# An 81-residue minibinder against an ABM domain-containing protein, mutation by mutation

The target is an ABM domain-containing protein, and the chain shown may be one domain of it. Its sequence, numbered from 1 along the chain, is: MIYVVATLTIKPETRAEFIAAATACIAGTRKEPGNIAYDLHESVTDPSKMVFVEQWENAEALVPHRSTEHMKTFGRVAVQCMSAPPKIEIITPEKVDVR

The binder is a helical minibinder, also numbered from 1. The starting design reads: SKEEREKVERLLKLFRKKAKEEKYATEEELKEFAEAVKAGGMPLKEALDELAEILGTGFVDEGLFNVALELRDEYEKEKAQ

This is the structural model for those sequences.
């Protein structure tokens, strides 16, 4: 089981367009084999900061995810909205302690 | 021109291959690509869409990403004219 944290920096004026595209991408991604969780979070203190927090069964599930139509569609909108390269963190936890 | 178009398409194939292999484009490849697109080898919107697809593969090539942002800014200027 892995987590992915994708931090995107967007032009704040593109927020509505970005969220609309992300919402469609989220719906498509949640149907993919091996996706456990996938959602977009907005920073409450930085209007340019958007963070996907994802959970996948394994890293192999990320391979087909990257070539899906919903990811390609989202990518075209994201490039229009972003002001810097994204930071993608792929995390293999040693332990997850749920309280 | 046809020559510039072929150069752009060849570099896009190279960028796709490199992204799949998690390898970075060189500064020279990025410059050659940007120059060929700006010289009219491919419409800016088409080139940007191709780059967006490559960049959506999850491997972040910052150099390639910055070229995409540059071409996006150029495209926005064309639309404003």
């Amino acid at each position: 089981m892995i987590y992915v944290v994708a931090t995107l920096t967007i032009k704040p004026e593109t927020r509505a367009e970005f969220i609309a595209a992300a919402t469609a991408c989220i719906a498509g991604t949640r149907k993919e084999p091996g996706n456990i969780a996938y959602d977009l979070h907005e920073s409450v203190t930085d209007p340019s900061k958007m963070v996907f927090v994802e959970q996948w069964e394994n890293a192999e599930a990320l391979v087909p995810h990257r070539s899906t139509e919903h990811m390609k569609t989202f990518g075209r909108v994201a490039v229009q909205c972003m002001s810097a390269p994204p930071k993608i963190e792929i995390i293999t936890p040693e332990k997850v302690d749920v309280r | 021109s046809k020559e510039e178009r072929e150069k752009v398409e060849r570099l896009l194939k190279l960028f796709r291959k490199k992204a799949k292999e998690e390898k970075y484009a060189t500064e020279e490849e990025l410059k050659e690509f940007a120059e060929a697109v700006k010289a009219g080898g491919m419409p800016l919107k088409e080139a940007l869409d191709e780059l967006a697809e490559i960049l959506g593969t999850g491997f972040v090539d910052e150099g390639l990403f910055n070229v995409a942002l540059e071409l996006r800014d150029e495209y926005e200027k064309e639309k404003a004219q």

Everything here, structures and outcomes alike, is a computer prediction; no assay stands behind it.

The site on the target combines three surfaces. A helical stretch offers Arg66, Arg76, Val79 and Gln80, with target Lys72 nearby. Two strands contribute Lys11 and Ile88. A loop, from Met82 through Ser83 and Ala84 to Pro85 and Pro86, is mostly nonpolar. The site is therefore greasy in places and positively charged in others.

The starting binder covers it mainly with its third and fourth helices. On helix 3, Asp49 and Ala52 lie against target Arg76, Ala52 also meets Val79, and Glu53 forms a salt bridge with target Lys72. In the following loop, the backbone of Thr57 hydrogen-bonds to target Arg66, and Val60 rests against Pro86 and Ile88. On helix 4, Glu62, Phe65 and Leu69 cover the target's loop, while Arg72 reaches the end of the target helix. This design is the first current lead.

## Arg72Lys

Binder Arg72, on helix 4, uses its side chain to hydrogen-bond to the target backbone at Val79 and Met82. It also lies against Gln80, despite having the like-charged Lys11 of the target close by. The mutation to lysine keeps the positive charge but changes the group that carries it.

The modelled interface deteriorates, and the current lead stays in place. The prediction does not settle on a trustworthy pose, so the new contacts cannot be read. A plausible reason is that lysine's smaller charged group is a poorer substitute for arginine's broad one.

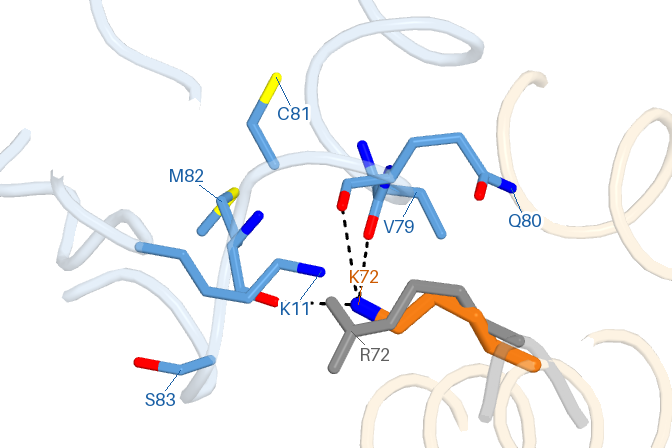
Close-up of Arg72Lys, with the old side chain in gray, the new one in orange, and the target's Lys11, Val79, Gln80, Cys81, Met82 and Ser83 in blue. Dashes in these pictures mark polar contacts in a single prediction; only those that persist from model to model count as bonds in the text.

## Phe65Met

Phe65 sits on helix 4 and covers much of the target's loop, touching Met82, Ala84, Pro85 and Pro86. Methionine is also nonpolar, but flexible and without a ring.

With this mutation the modelled interface deteriorates, and phenylalanine is retained. Met65 still meets Met82, Pro85 and Pro86 but no longer Ala84, and the neighboring Leu69 loses its contact with target Ser83. The likely reason is the loss of the aromatic ring, which suits a surface rich in proline.

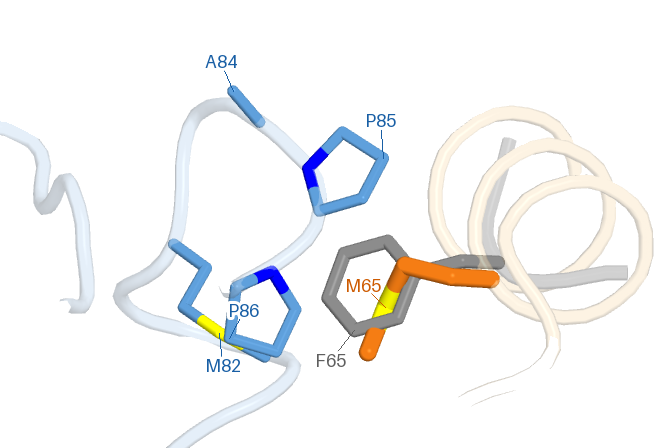
Close-up of Phe65Met beside the target's Met82, Ala84, Pro85 and Pro86.

## Arg72Leu

This mutant returns to binder Arg72, with its hydrogen bonds to the target backbone at Val79 and Met82 and its contact with Gln80. Leucine removes both the charge and the ability to hydrogen-bond through the side chain.

The modelled interface deteriorates sharply, so Arg72 remains in the current lead. No reliable pose emerges, and the contacts of Leu72 are unknown. The inference is simple: a purely nonpolar side chain cannot replace the polar interactions arginine makes here.

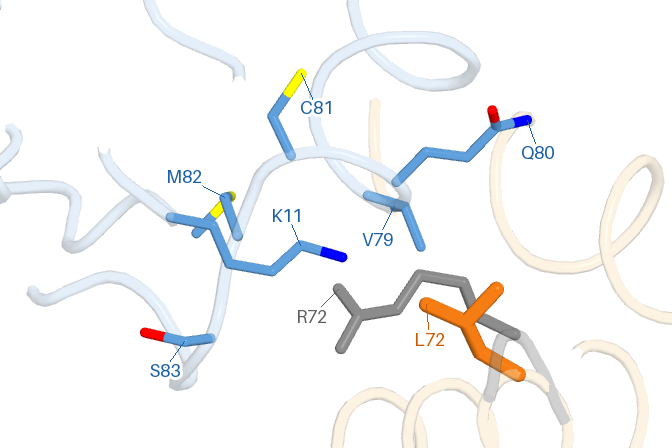
Close-up of Arg72Leu, with the target's Lys11, Val79, Gln80, Cys81, Met82 and Ser83.

## Ala39Ser

Ala39 lies on helix 2, away from the interface, and makes no lasting contact with the target. Serine adds a single small hydroxyl group.

The modelled interface improves, and the Ser39 mutant becomes the current lead. Ser39 does not reach the target either, so direct contacts do not explain the gain. Any effect would have to be indirect, and the model does not show what it is.

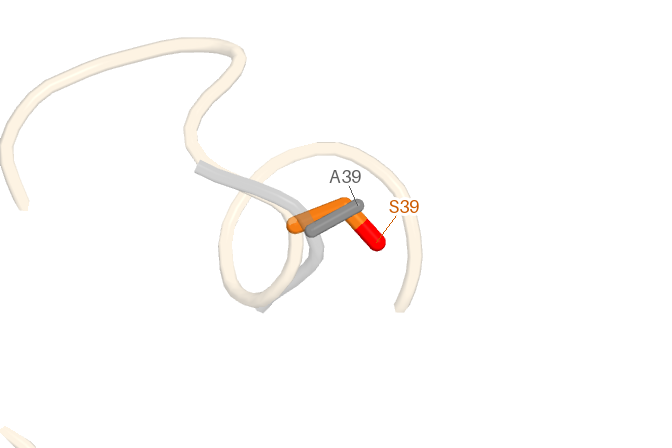
Close-up of Ala39Ser, where no target residue is close enough to be drawn.

## Glu62Arg

Glu62, at the start of the binder's helix 4, rests against target Pro85. Arginine reverses its charge and lengthens the side chain.

This time the modelled interface deteriorates, and Glu62 stays. Arg62 still touches Pro85, so the listed contact does not account for the result. The reversal of charge is one possible cause, since the charged target residues around this site are mostly basic.

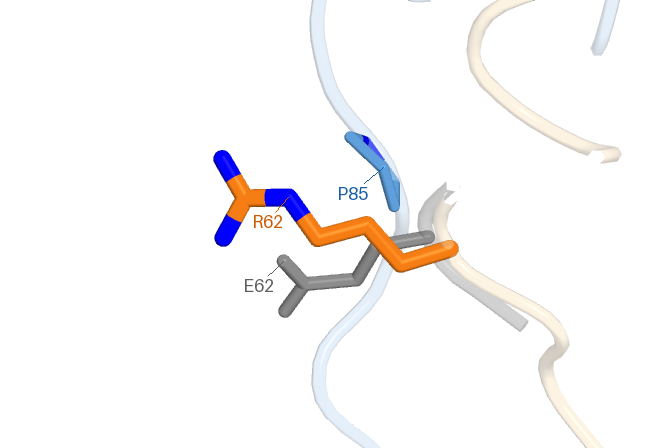
Close-up of Glu62Arg beside the target's Pro85.

## Arg72Lys in the Ser39 background

The same lysine mutation is now made in the current lead. Here binder Arg72 hydrogen-bonds to the target backbone at Gln80 as well as at Val79 and Met82, and still lies against the Gln80 side chain.

The modelled interface deteriorates severely, and the lead keeps its arginine. This pose can be read: Lys72 retains the backbone hydrogen bonds but loses the packing against Gln80. Elsewhere, two salt bridges disappear, one between binder Glu53 and target Lys72, the other between binder Glu76 and target Lys11. Retaining the charge and the hydrogen bonds is evidently not enough in the model; the smaller bulk of lysine's charged end may contribute.

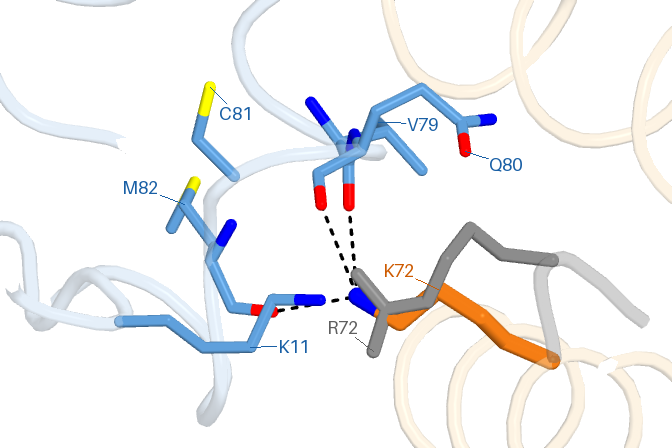
Close-up of Arg72Lys in the Ser39 background, with the target's Lys11, Val79, Gln80, Cys81 and Met82.

## Leu48Met + Asp49Gln + Glu53Ala + Gly58Asp

Three of these mutations fall on helix 3 and one in the loop after it. Leu48 only grazes target Val79 and Gln80, Asp49 lies against Arg76, Glu53 contacts and salt-bridges target Lys72, and Gly58 just brushes Arg66.

Together they make the modelled interface deteriorate, and none is carried forward. Met48 makes a firmer contact with Val79, Gln49 stays against Arg76, and Asp58 now sits against Arg66. Against those, Ala53 has no lasting partner on the target, and binder Arg72 loses its hydrogen bond to the backbone of Gln80. The lost acidic partner for target Lys72 is a reasonable suspect, but four simultaneous changes cannot be separated.

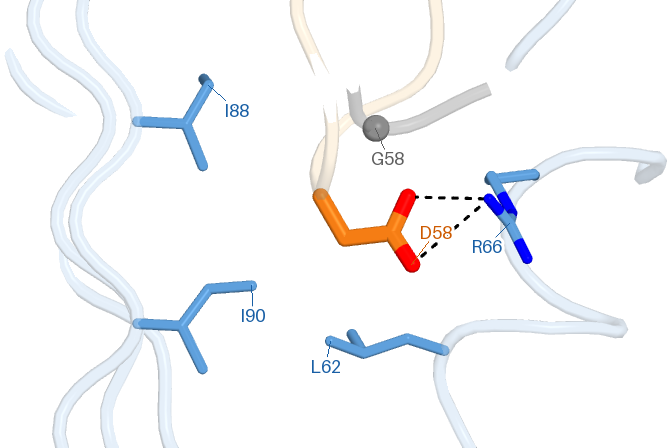
Close-up of Gly58Asp, with the target's Leu62, Arg66, Ile88 and Ile90.

## Leu48Arg + Asp49Glu + Glu62Met + Phe65Leu

This mutant changes two residues on helix 3 and two on helix 4. The old residues are Leu48, lightly touching Val79 and Gln80; Asp49, against Arg76; Glu62, against Pro85; and Phe65, spread over Met82, Ala84, Pro85 and Pro86.

The modelled interface deteriorates by a wide margin, and the lead is unchanged. The prediction has no dependable pose, so none of the new side chains can be assigned a contact. The set adds a positive charge near a basic surface and removes an aromatic ring from a nonpolar one, but this mutant cannot say which change matters.

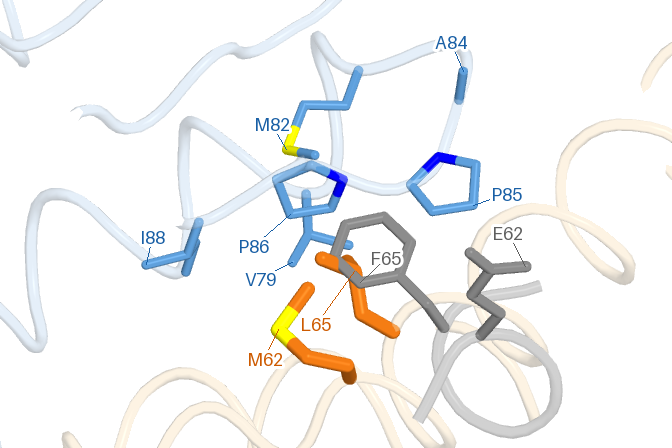
Close-up of Phe65Leu and Glu62Met, with the target's Val79, Met82, Ala84, Pro85, Pro86 and Ile88.

## Arg72Glu

Binder Arg72 sits near target Lys11, so an acidic residue might seem a better electrical match. Glutamate offers that, in exchange for arginine's hydrogen bonds to the backbone at Val79, Gln80 and Met82 and its contact with Gln80.

The outcome is a large deterioration of the modelled interface, and arginine remains. No pose is reliable enough to interpret. It appears that a favorable charge opposite Lys11 does not make up for losing what arginine does here.

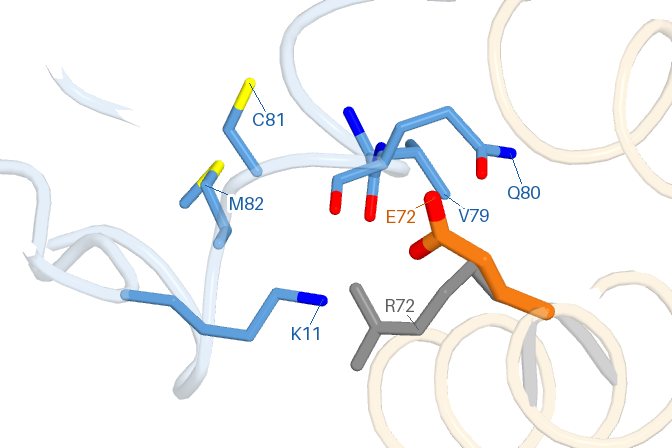
Close-up of Arg72Glu, with the variant laid onto the earlier design's pose, near the target's Lys11, Val79, Gln80, Cys81 and Met82.

## Phe65Leu

Here the leucine mutation at position 65 stands alone. Phe65 still covers Met82, Ala84, Pro85 and Pro86 of the target loop, and leucine is nonpolar but smaller and not aromatic.

The modelled interface deteriorates greatly, and Phe65 is kept. Again no trustworthy pose results. This single mutation is enough for a large predicted loss, which suggests that greasiness alone does not serve at this position and that the ring's size and aromatic character matter.

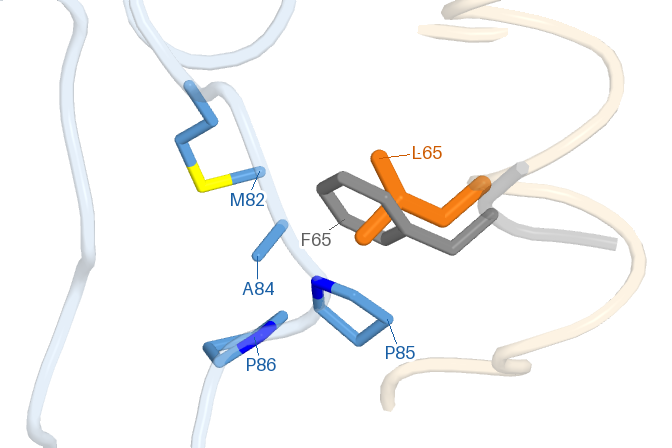
Close-up of Phe65Leu beside the target's Met82, Ala84, Pro85 and Pro86.

## Glu76Asn

Glu76, near the end of the binder's helix 4, forms a salt bridge with target Lys11. Asparagine is similar in shape but uncharged.

The modelled interface holds about level, and the current lead is not replaced. Asn76 hydrogen-bonds to target Gln80 instead, while Leu69 loses its contact with Ala84. One polar interaction may roughly compensate for the other.

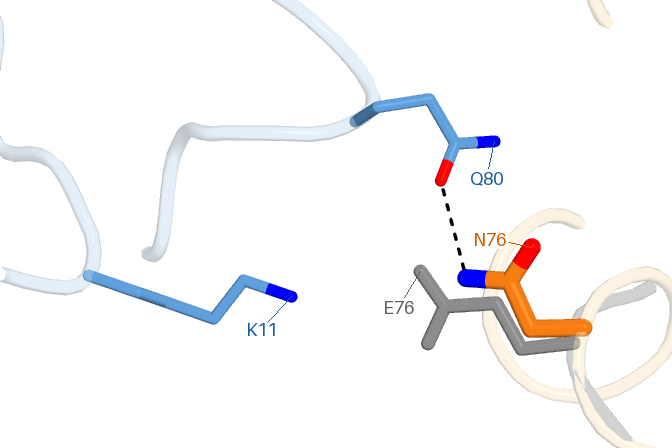
Close-up of Glu76Asn, with the target's Lys11 and Gln80.

## Glu53Asp

Binder Glu53, on helix 3, contacts target Lys72 and forms a salt bridge with it. Aspartate carries the same charge on a shorter side chain.

The modelled interface improves, and Asp53 joins Ser39 in the current lead. The salt bridge moves from target Lys72 to target Arg76, although Leu69 gives up its contact with Ala84. The shorter acid may simply suit Arg76 better.

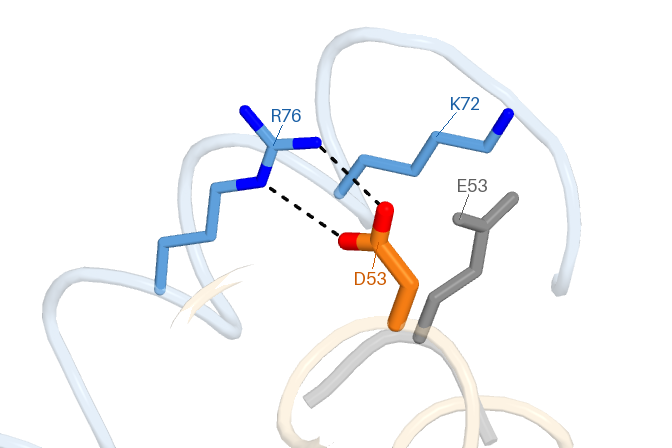
Close-up of Glu53Asp, with the target's Lys72 and Arg76.

## Glu4Ala + Ala19Lys + Glu22Pro + Asp49Glu

Glu4 and Ala19 on helix 1, and Glu22 in the loop after it, have no lasting contact with the target. Asp49 on helix 3 lies against Arg76.

The combination makes the modelled interface much worse, and the lead stands. Ala4, Lys19 and Pro22 gain no lasting contacts, and Glu49 merely grazes Arg76. Ala52 loses Val79 and Asp53 loses its salt bridge with Arg76, though Leu69 regains Ala84. The weakened hold on Arg76 fits the result, but the mutant does not show which mutation is responsible.

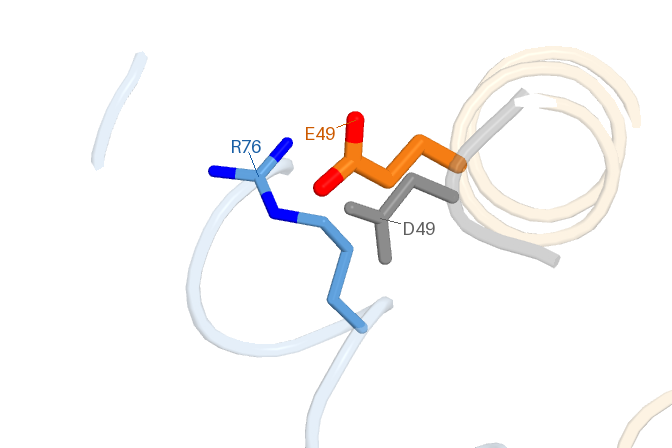
Close-up of Asp49Glu beside the target's Arg76.

## Asp53Leu

Asp53 forms the salt bridge with target Arg76 in the current lead. Leucine takes away the charge and puts a nonpolar side chain in its place.

The modelled interface deteriorates heavily, and Asp53 is retained. Leu53 rests against target Lys72 and the salt bridge is gone. A nonpolar residue between two basic ones is probably a poor trade for an acid.

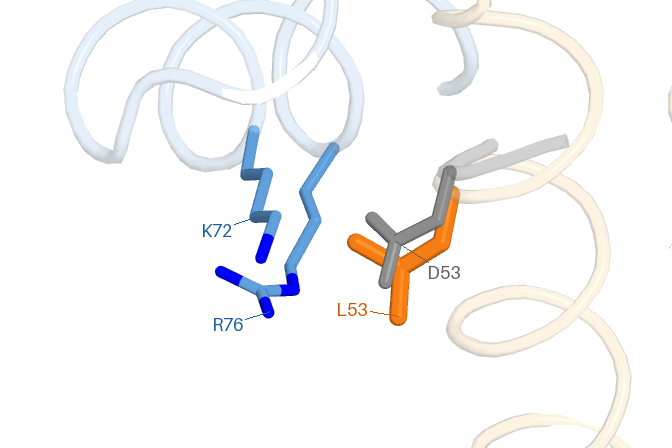
Close-up of Asp53Leu, with the target's Lys72 and Arg76.

## Ala68Lys

Ala68, on the binder's helix 4, makes only a slight contact with target Val79. Lysine is much longer and positively charged.

A large deterioration of the modelled interface follows, so Ala68 remains. Lys68 does lie against Val79, and Phe65 reaches it too. But Asp49 loses Arg76, binder Arg72 loses its packing on Gln80, and the salt bridge between Glu76 and target Lys11 breaks. Adding a positive charge close to a basic surface is a likely cause.

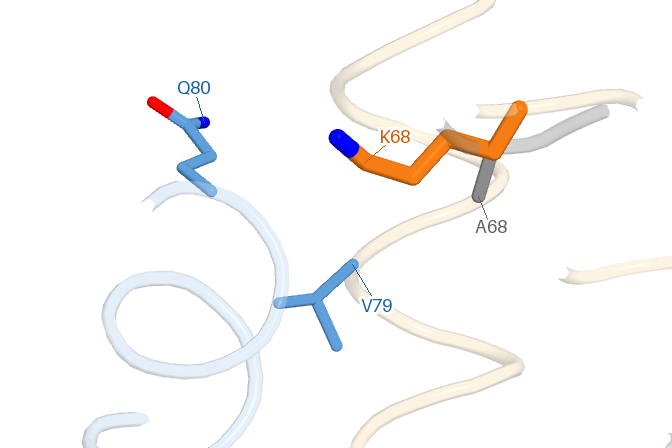
Close-up of Ala68Lys, with the target's Val79 and Gln80.

## Arg72Met

Binder Arg72 still hydrogen-bonds to the target backbone at Val79, Gln80 and Met82 and lies against Gln80. Methionine is long enough to keep some of that packing, but has no charge.

The modelled interface deteriorates strongly, and arginine stays in the lead. Met72 keeps the contact with Gln80 and loses the backbone hydrogen bonds. Leu69 gains Ala84, while Asp49 loses Arg76. Packing alone appears insufficient without the polar interactions.

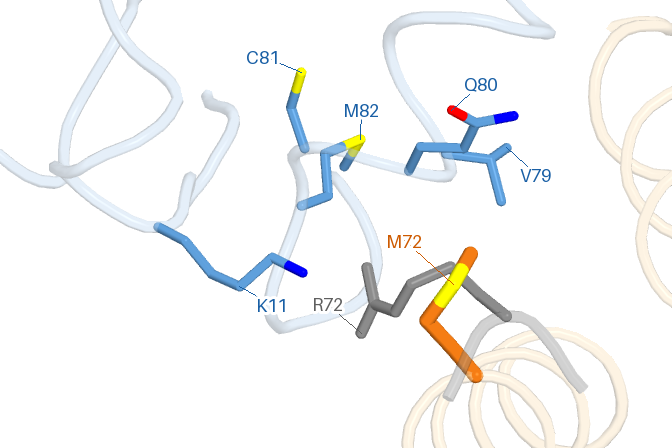
Close-up of Arg72Met, with the target's Lys11, Val79, Gln80, Cys81 and Met82.

## Lys20Glu + Ala47Val + Ala68Tyr + Asp73Glu

Of the four old residues, only Ala68 comes near the target, with its slight contact to Val79. Lys20 on helix 1, Ala47 on helix 3 and Asp73 on helix 4 have no lasting contact.

The modelled interface improves, and all four mutations enter the lead. Tyr68 now lies against Val79, joined by Leu55 and Phe65. Glu20 comes just within reach of target Arg66, and the unchanged Glu22 forms a salt bridge with it. Val47 and Glu73 still make no lasting contact. There are losses too: Asp49 and Ala52 let go of Arg76, and binder Arg72 no longer lies against Gln80. A large aromatic residue beside Val79 is a sensible source of the gain, but the four mutations are not tested apart.

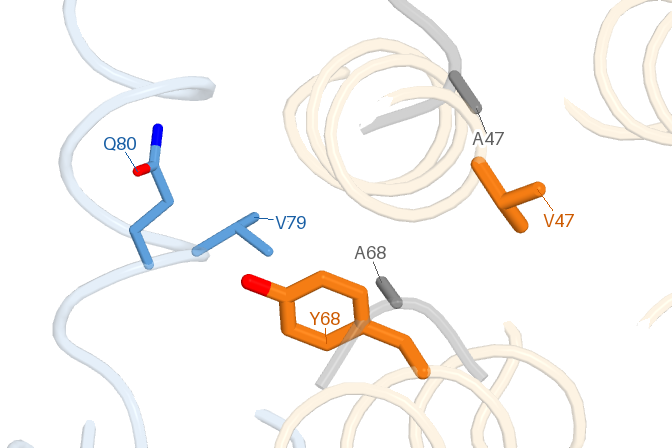
Close-up of Ala68Tyr and Ala47Val, with the target's Val79 and Gln80.

## The final design

The last mutant is the overall best. It differs from the start by Lys20Glu, Ala39Ser, Ala47Val, Glu53Asp, Ala68Tyr and Asp73Glu, and its modelled interface is far better than the starting one, with a confidently predicted pose. Whether it binds in reality is unknown.

The final sequence is: SKEEREKVERLLKLFRKKAEEEKYATEEELKEFAEAVKSGGMPLKEVLDELADILGTGFVDEGLFNVYLELREEYEKEKAQ

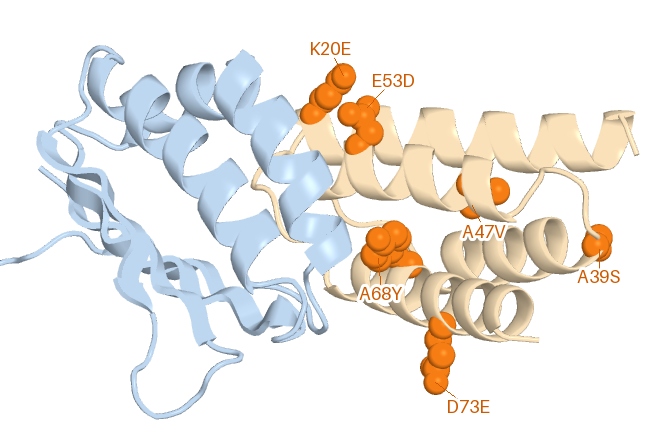
The whole final complex, with the target in pale blue, the binder in pale orange, and the side chains that differ from the start as orange spheres.

## What this target wants from a binder

The predictions favor an aromatic residue at binder position 65, over the target's Met82, Ala84, Pro85 and Pro86. Methionine and leucine are both nonpolar, yet each does worse there alone.

Position 72 favors arginine. Lysine, leucine, glutamate and methionine all do worse. The backbone hydrogen bonds seem important, but lysine keeps them in one model and still falls well behind. Packing against Gln80 is not the whole answer either, since the final design lacks it.

Position 53 favors a short acid, where aspartate pairs with target Arg76. Glutamate is serviceable, while leucine is strongly disfavored. Position 68, facing Val79, appears to favor a large aromatic residue without a charge. Lysine is clearly poor there, whereas tyrosine's benefit is seen only alongside other mutations.

Around these, Val60 and Leu69 supply nonpolar contact with the loop and Ile88, though neither is ever varied. Glu62 is preferable to arginine. Position 76 is more tolerant, with glutamate and asparagine about equal. Acids near target Arg66, such as Glu22, look promising but are not isolated. Ser39 helps for reasons the contacts do not reveal.

What the predictions advise against is extra positive charge facing the basic patches, nonpolar replacements for residues making key polar interactions, and trimming the aromatic ring that covers the proline-rich loop.